A methionine on one helix of the target sat in the middle of this site, within reach of all three binding loops of a nanobody (VHH). The target was an RNA polymerase subunit sigma from Clostridiaceae, possibly just one domain of it. All structures and binding changes here were computed, not measured.

Target sequence: MAKKTLKINNKEFNFNMTNRTIIELDDIYGNAGTIFDGLMNGKKFFSNAVKLLSVSCVEKKWSFDEMVDTLSSTALYSEVPSLAMAVFLDYIGVDKKEKN

Starting nanobody: QVQLVESGGGLVQAGGSLRLSCAASGSISSFNILGWYRQAPGKQRELVAVIARNGFTEYADSVEGRSTISSDNAKNTVYLQLSSLKPEDTAVYYCNAIEIGFGGSISYTEYWGQGTQVTVSS

The predicted pose of the binder on its target:
């Protein structure tokens, strides 16, 4: 499975979606479904990926602006969208489909 | 209601290749995630590969580097190409499709095929 970590300023952060993540996205942005729909359809891909990751970090609560300003351009362009997708797919359980 | 039907399984020698196909009875363009899973005797079903509508793909570590998932919307078919087959790849392979609704609440509908047997001899 794809890793669910990202190194920011020489420190490794872990990302995991939970039910709290959904609630926080609703509270901050009004509709978490819009963020997920955007990710799945490639609409506002970078901004939706950052929104999702900012509330999914295990170690630290990020604001959107803080995460945007702290990420390197390389991380934002090449790592963040794939990480957001991996985190989302793990939450919906694509890797945990047992028979029965 | 969509039906998924797998094909392309069979007996192959180790080191060989197979292409599995999954034909949908309806349009696959409505599915957010298409995937292949497998279950060996006495083991839990495990992910092999998924492809999201936006083109994102993810592979299990056990098949990464020797598998490719792809889709063809015109043919309503999803494919899994396996190469460098090993005896441990022996399993029933299942096609899976997920439709996710993003309206006022998140909804989730999942479809499974009946499976196709892949047997890899040493």
């Amino acid at each position: 499975m794809a890793k669910k970590t990202l190194k920011i300023n020489n420190k490794e952060f872990n990302f995991n979606m939970t039910n709290r993540t959904i609630i926080e996205l609703d509270d901050i942005y009004g509709n978490a479904g819009t963020i997920f729909d955007g990710l799945m359809n490639g609409k506002k891909f970078f901004s939706n990926a950052v929104k999702l990751l900012s509330v999914s970090c295990v170690e630290k609560k990020w604001s959107f602006d803080e995460m945007v300003d702290t990420l390197s351009s390389t991380a934002l362009y090449s790592e963040v969208p794939s990480l957001a997708m991996a985190v989302f797919l793990d939450y919906i359980g694509v890797d945990k489909k047992e028979k029965n | 209601q969509v039906q998924l039907v797998e094909s392309g399984g069979g007996l192959v020698q180790a080191g060989g290749s197979l292409r599995l196909s999954c034909a949908a009875s309806g349009s696959i363009s409505s599915f957010n995630i298409l995937g292949w899973y497998r279950q060996a005797p006495g083991k839990q079903r495990e992910l092999v590969a998924v492809i999201a509508r936006n083109g994102f793909t993810e592979y299990a570590d056990s098949v990464e580097g020797r598998s490719t998932i792809s889709s063809d919307n015109a043919k309503n078919t999803v494919y899994l190409q396996l190469s460098s087959l090993k005896p441990e790849d022996t399993a029933v392979y299942y096609c899976n499709a997920i439709e996710i609704g993003f309206g006022g609440s998140i909804s989730y509908t999942e479809y499974w095929g009946q499976g196709t047997q892949v047997t890899v001899s040493s």

Numbering runs sequentially along each chain, not by an antibody scheme. That methionine was target M40, flanked by L39 and N41. The site also took in target F36, a helix running from S82 to I92, and a loop carrying V94 and K97. Mutations always refer to the binder, and each round was compared with the working design, the best one so far.

## Round 1

The first round was I33L+I106L+Y108T+E110D. In CDR1, I33 had touched target M40, L89 and V94. In CDR3, I106 lay against target F36, Y108 hydrogen-bonded to K97, and E110 formed a salt bridge with K97.

The predicted association improved, and this became the working design. L33 kept M40 and L89, while binder L47 and V50 picked up V94. L106 shifted onto target F88 and Y91, T108 lost the hydrogen bond, and D110 kept the salt bridge. Better hydrophobic fit is plausible, though no single mutation can take the credit.

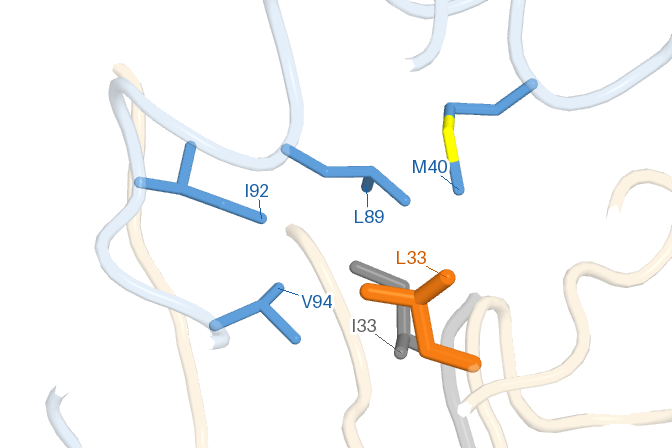
I33L beside target M40, L89, I92 and V94, with the old side chain gray, the new one orange and the target's residues blue. Here and below, any dashes link polar atoms that lie close in one sampled model; only those that persist from model to model count as bonds in the text.

## Round 2

F102L+L106P+T108I changed CDR3. F102 had nestled among target G33, F36, D37, M40 and F88, L106 rested on F88 and Y91, and T108 had no stable partner.

Predicted affinity dropped sharply. L102 held only target D37, P106 moved to I22 and F36, and I108 reached I92. Leucine probably could not cover the surface the ring had, and proline may also have distorted the loop.

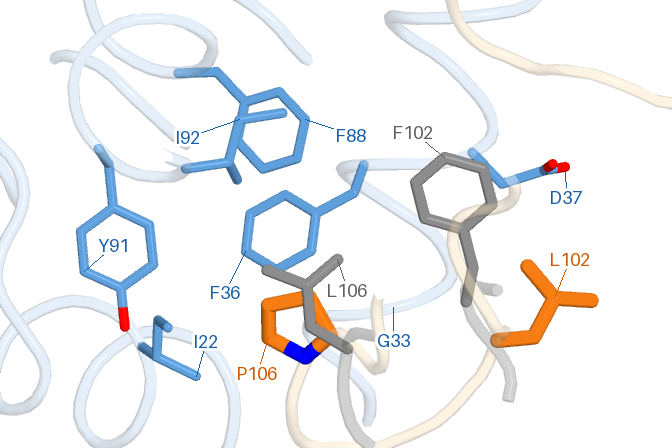
F102L and L106P near target I22, F36, D37, F88 and Y91.

## Round 3

A52P replaced a CDR2 alanine that only grazed target M40 and M85.

For predicted binding, it was detrimental. P52 settled against M85, but binder L47 and V50 lost target V94, and F56 traded S82 for F45. The rigid proline may have shifted how CDR2 sat.

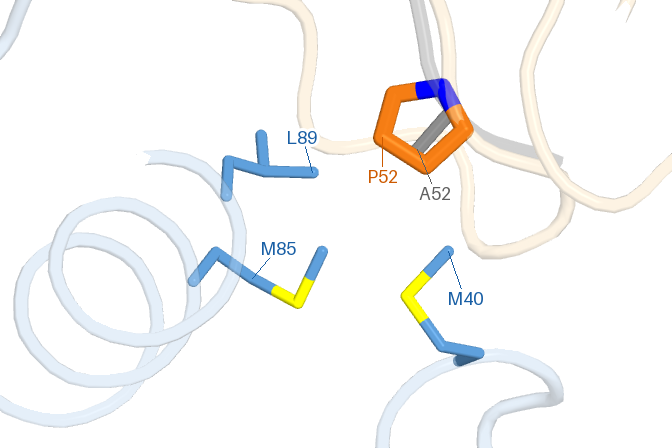
A52P beside target M40, M85 and L89.

## Round 4

Next came Y59F+L106F+T108L+D110E. Y59 had brushed target M1, L106 lay on F88 and Y91, T108 was free, and D110 paired with K97.

Modelled binding went down. F59 still only brushed M1, L108 reached I92, and E110 kept the salt bridge. F106 held F88 but lost Y91, which suggests a poorer fit than leucine, although the other mutations may have contributed.

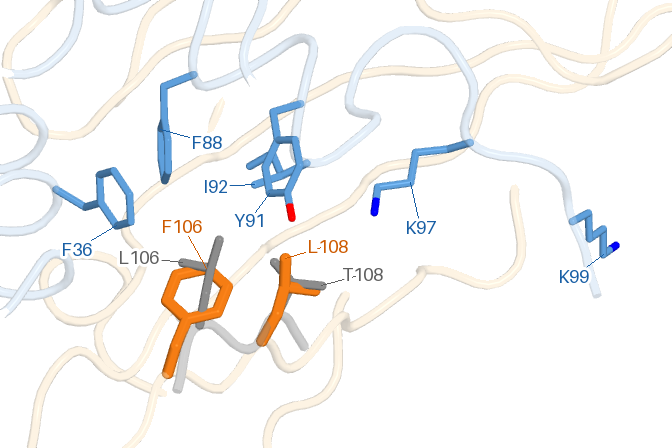
L106F and T108L near target F88, Y91, I92 and K97.

## Round 5

F56Y added a hydroxyl to the CDR2 ring lying along target S82, M85, A86 and L89.

Predicted engagement of the target intensified, and Y56 joined the working design. The ring kept S82, M85 and L89 and let go of A86. No new hydrogen bond appeared, so the contacts leave the gain unexplained. Perhaps a polar tip suited the edge of this greasy patch.

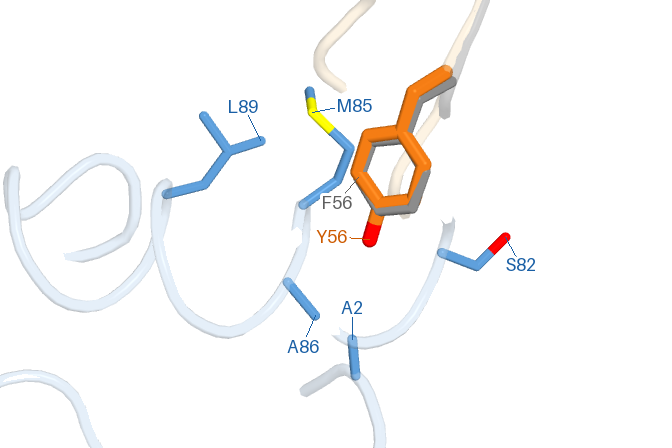
F56Y against target S82, M85, A86 and L89.

## Round 6

In N54W+Y56K+E58Y+D110S, the outgoing N54 had hydrogen-bonded to the backbone of target L39 and touched M40 and M85. Y56 covered S82, M85 and L89, E58 touched A2, and D110 paired with K97.

The predicted association deteriorated severely. The binder could not be placed reliably, so there were no new contacts to read. Removing a hydrogen-bonding amide, a packing ring and a salt bridge together was probably too much.

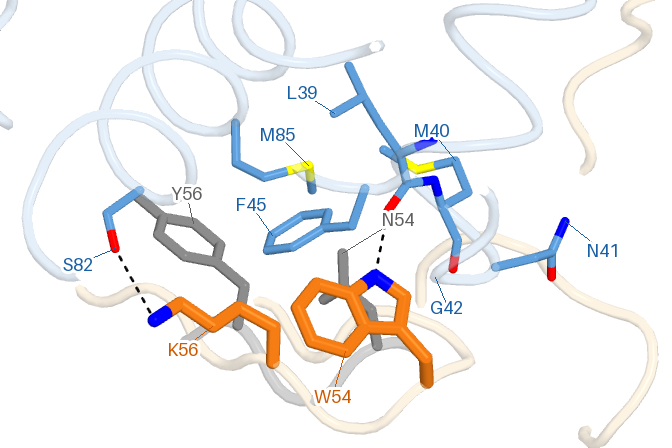
N54W and Y56K near target L39, M40, S82 and M85.

## Round 7

R53K swapped the CDR2 arginine that hydrogen-bonded to target N41.

Predicted affinity came back flat, and the working design kept arginine. K53 only skimmed M40 and N41, suggesting that the hydrogen bond contributed little here.

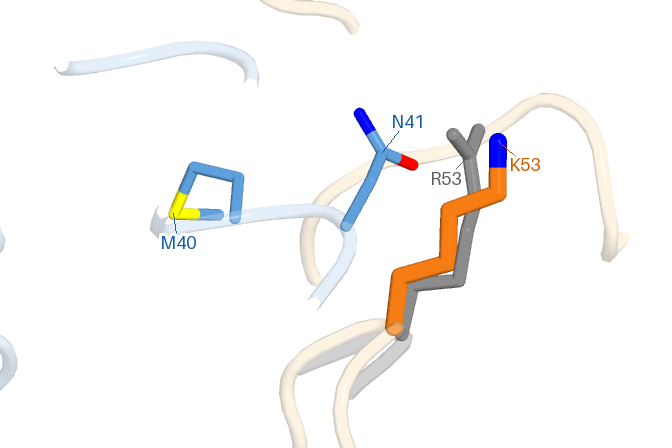
R53K beside target M40 and N41.

## Round 8

L33T+E58V+I100F+L106Y spanned all three loops. L33 had rested on target M40 and L89, E58 on A2, and L106 on F36, F88 and Y91. I100 lightly touched M40, F88 and I92.

For predicted binding, the combination was highly detrimental. F100 spread over target F36, F88, Y91 and I92, while Y106 moved toward I22 and A32 and hydrogen-bonded to D26. V58 lost A2, and both T33 and binder F102 lost M40. The new rings may have rearranged CDR3 at the expense of central packing.

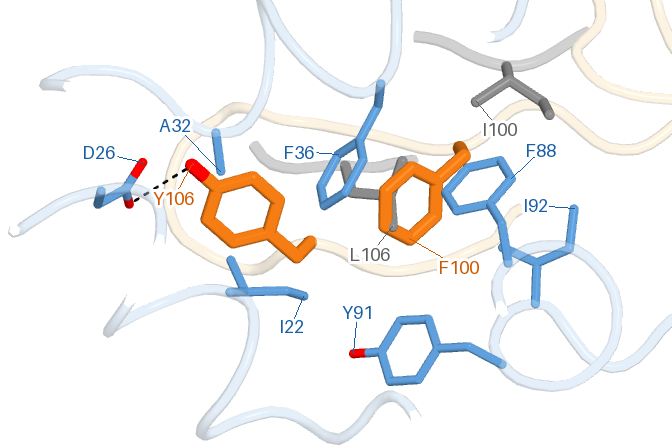
L106Y and I100F among target I22, D26, F36, F88 and Y91.

## Round 9

N54F+I98Q+F102K replaced the asparagine bonded to target L39, an isoleucine grazing K97, and the ring set among G33, F36, D37 and M40.

Computed binding fell a long way. F54 touched target M40, N41 and G42 but lost the backbone bond, and K102 found no lasting partner, even with acidic D37 available. Q98 gained a hydrogen bond to K97, which apparently could not make up for those losses.

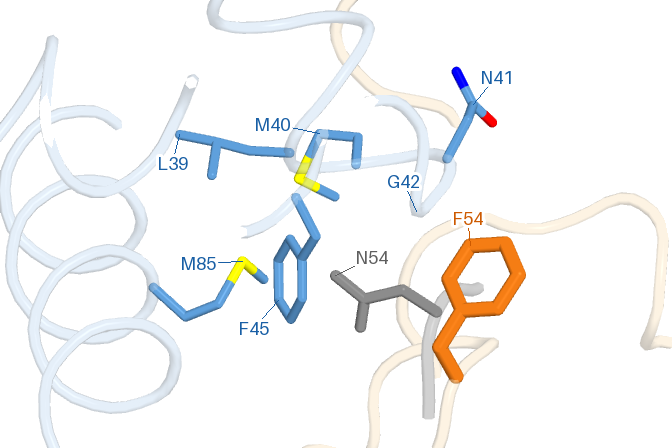
N54F near target L39, M40, N41 and G42.

## Round 10

Before N32H+L33I+T108K, N32 had only brushed target M40 and N41, L33 sat on M40 and L89, and T108 grazed K97.

Predicted engagement persisted essentially unchanged, and nothing was carried forward. H32 leaned on M40 and I33 kept the leucine's partners. K108 reached I92 but put a positive charge near target K97, so small gains and costs may have cancelled.

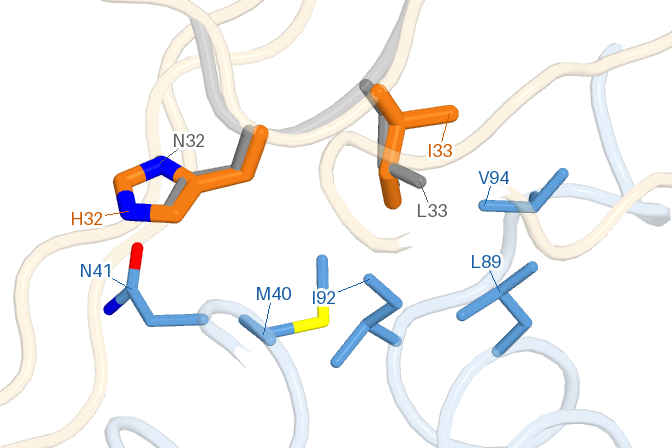
L33I and N32H near target M40, N41 and L89.

## Round 11

E99D shortened a CDR3 glutamate that had no consistent contact with the target.

The predicted association seemed to hold, and the mutation was not kept. D99 found no partner either, as might be expected for a conservative swap away from the interface.

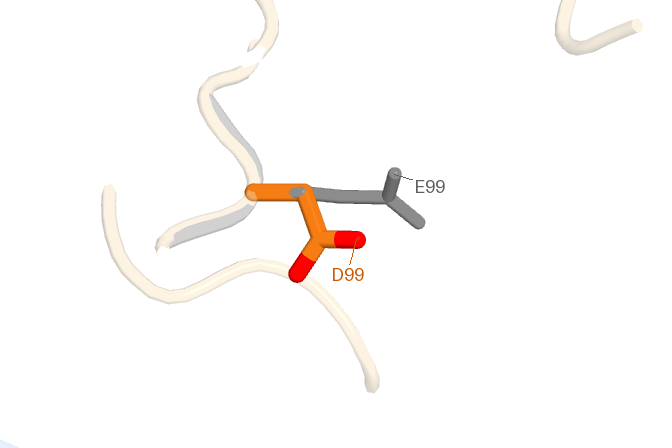
E99D, with no target residue close enough to draw.

## Round 12

L33I+R53N+Y56F+L106I restored three starting residues and shortened position 53. L33 had touched target M40 and L89, R53 bonded to N41, Y56 lay along S82, M85 and L89, and L106 met F36, F88 and Y91.

Predicted affinity was down. Those contacts all survived, with F56 adding A86 and I106 adding I22, although binder L47 and V50 lost V94. Undoing the tyrosine from round 5 likely accounted for part of the decline.

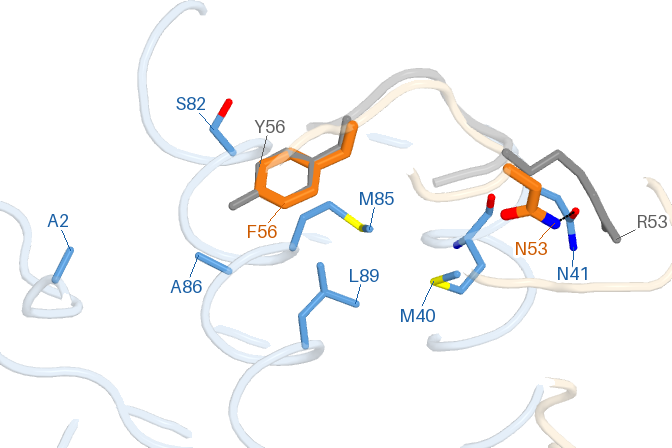
Y56F and R53N near target N41, S82, M85, A86 and L89.

## Round 13

Going into V50M+R53W+E58V+L106Y, V50 touched target V94, R53 bonded to N41, E58 met A2, and L106 covered F36, F88 and Y91.

The set was very detrimental to modelled binding. M50 kept V94, V58 lost A2, and Y106 traded F88 for I92. W53 spread over target M40, N41, G42 and F45 and bonded to the L39 and M40 backbone. Meanwhile binder N54 lost its L39 bond, and both it and L33 lost M40. The tryptophan may have displaced better-placed neighbours.

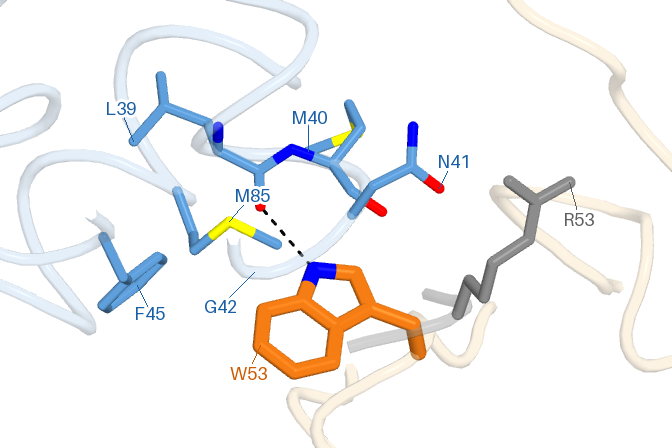
R53W among target L39, M40, N41, G42 and F45.

## Round 14

N54D+I98V+F102H+T108L changed the asparagine bonded to target L39, the ring beside F36 and M40, and two residues that skimmed K97.

Predicted binding went down steeply. D54 lost the backbone bond, H102 made no stable contact, V98 still skimmed K97, and L108 reached I92. Aspartate cannot donate a hydrogen bond as asparagine does, and histidine is more polar than phenylalanine, so either could have hurt despite the similar shapes.

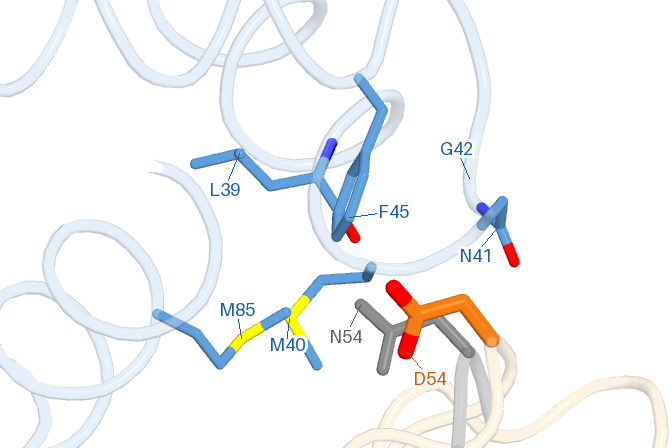
N54D near target L39, M40, F45 and M85.

## Round 15

N32S+F102I+L106T+D110G put smaller residues at each position. N32 had grazed target M40 and N41, F102 and L106 shared the surface around F36, and D110 paired with K97.

Predicted engagement waned drastically, and no trustworthy bound arrangement emerged. Stripping hydrophobic bulk and the salt bridge from CDR3 together probably left too little to anchor it.

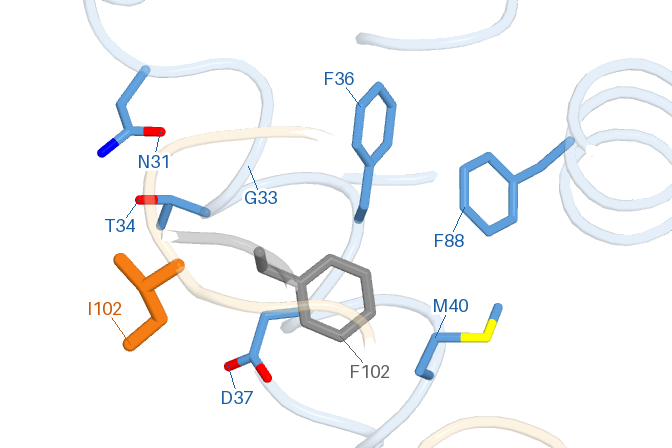
F102I near target G33, F36, D37 and M40.

## Round 16

G103D added an acidic side chain next to binder F102, where glycine had made no regular contact with the target.

The modelled association stayed about the same, and the working design kept glycine. D103 also stayed clear of the target, presumably facing solvent.

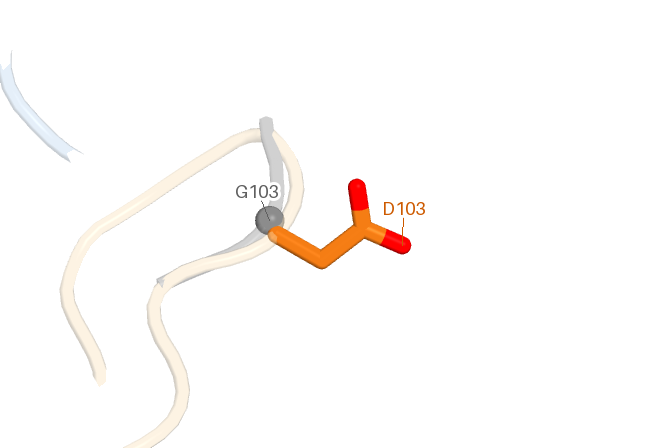
G103D, with no target residue near enough to show.

## Round 17

In N32M+R53K+G101D, the outgoing N32 had brushed target M40 and N41, R53 hydrogen-bonded to N41, and G101 had no partner.

Predicted affinity was up, and all three mutations entered the working design. M32 lay against both M40 and N41, K53 bonded to N41, and D101 made no stable contact. Since R53K alone had been neutral, the methionine's added packing is a tempting explanation, but this round did not isolate it.

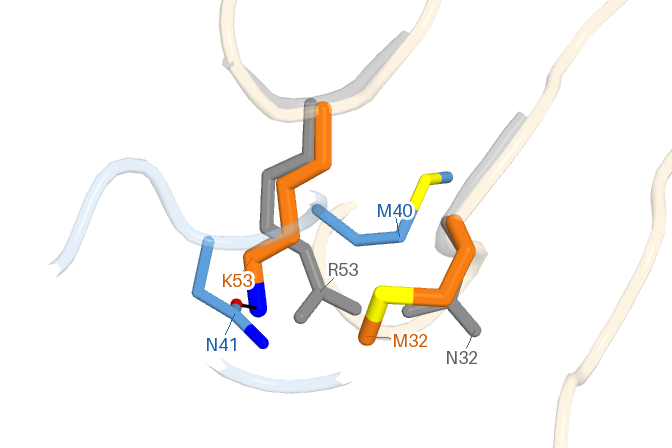
R53K and N32M beside target M40 and N41.

## Round 18

M32F put a ring in place of the methionine resting on target M40 and N41.

For predicted binding, this was detrimental. F32 kept M40 but lost N41, suggesting that a flexible chain followed this surface better than a rigid ring.

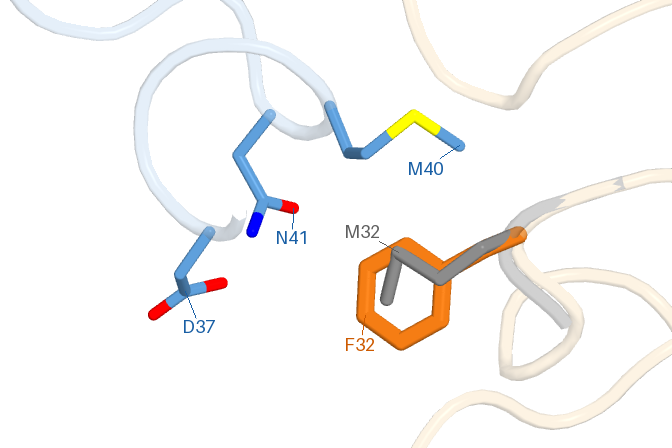
M32F near target D37, M40 and N41.

## What this target wants

The best design came from round 17 and was predicted to bind far better than the start, with a confidently modelled interface. It carried N32M+I33L+R53K+F56Y+G101D+I106L+Y108T+E110D.

Final sequence: QVQLVESGGGLVQAGGSLRLSCAASGSISSFMLLGWYRQAPGKQRELVAVIAKNGYTEYADSVEGRSTISSDNAKNTVYLQLSSLKPEDTAVYYCNAIEIDFGGSLSTTDYWGQGTQVTVSS

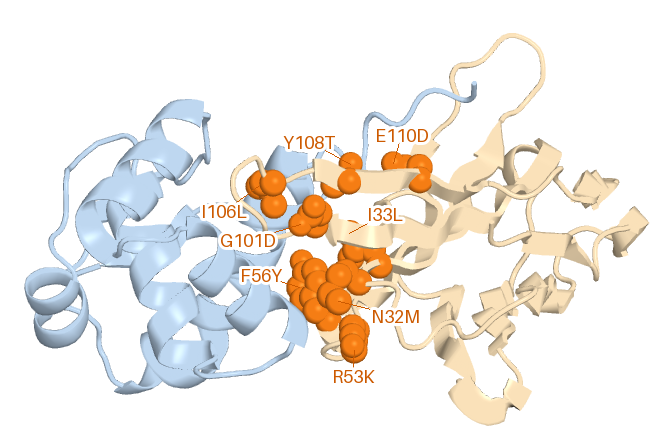
The whole final complex, with the target pale blue, the binder pale orange and the side chains that differ from the start as orange spheres.

The predictions favored surrounding target M40 with binder M32, L33, N54 and F102. They preferred phenylalanine at 102, against target G33, F36 and D37, and asparagine at 54, bonded to the L39 backbone. Every variant replacing either fared far worse, though always with other mutations present. Leucine at 106 suited target F36, F88 and Y91. Single mutations showed a preference for tyrosine over phenylalanine at 56, along target S82, M85 and L89, and for methionine over phenylalanine at 32.

At the edges, the favored designs kept an acid at 110 paired with target K97, framework Y37 and W112 against the same lysine, and arginine or lysine at 53 near target N41. Binder positions 99 and 103 tolerated aspartate without benefit.

The predictions argued against proline at 52 and against combinations putting large rings at 53, 54, 100 or 106. Extra contacts were a poor guide, especially when they came at the cost of the existing fit around target M40.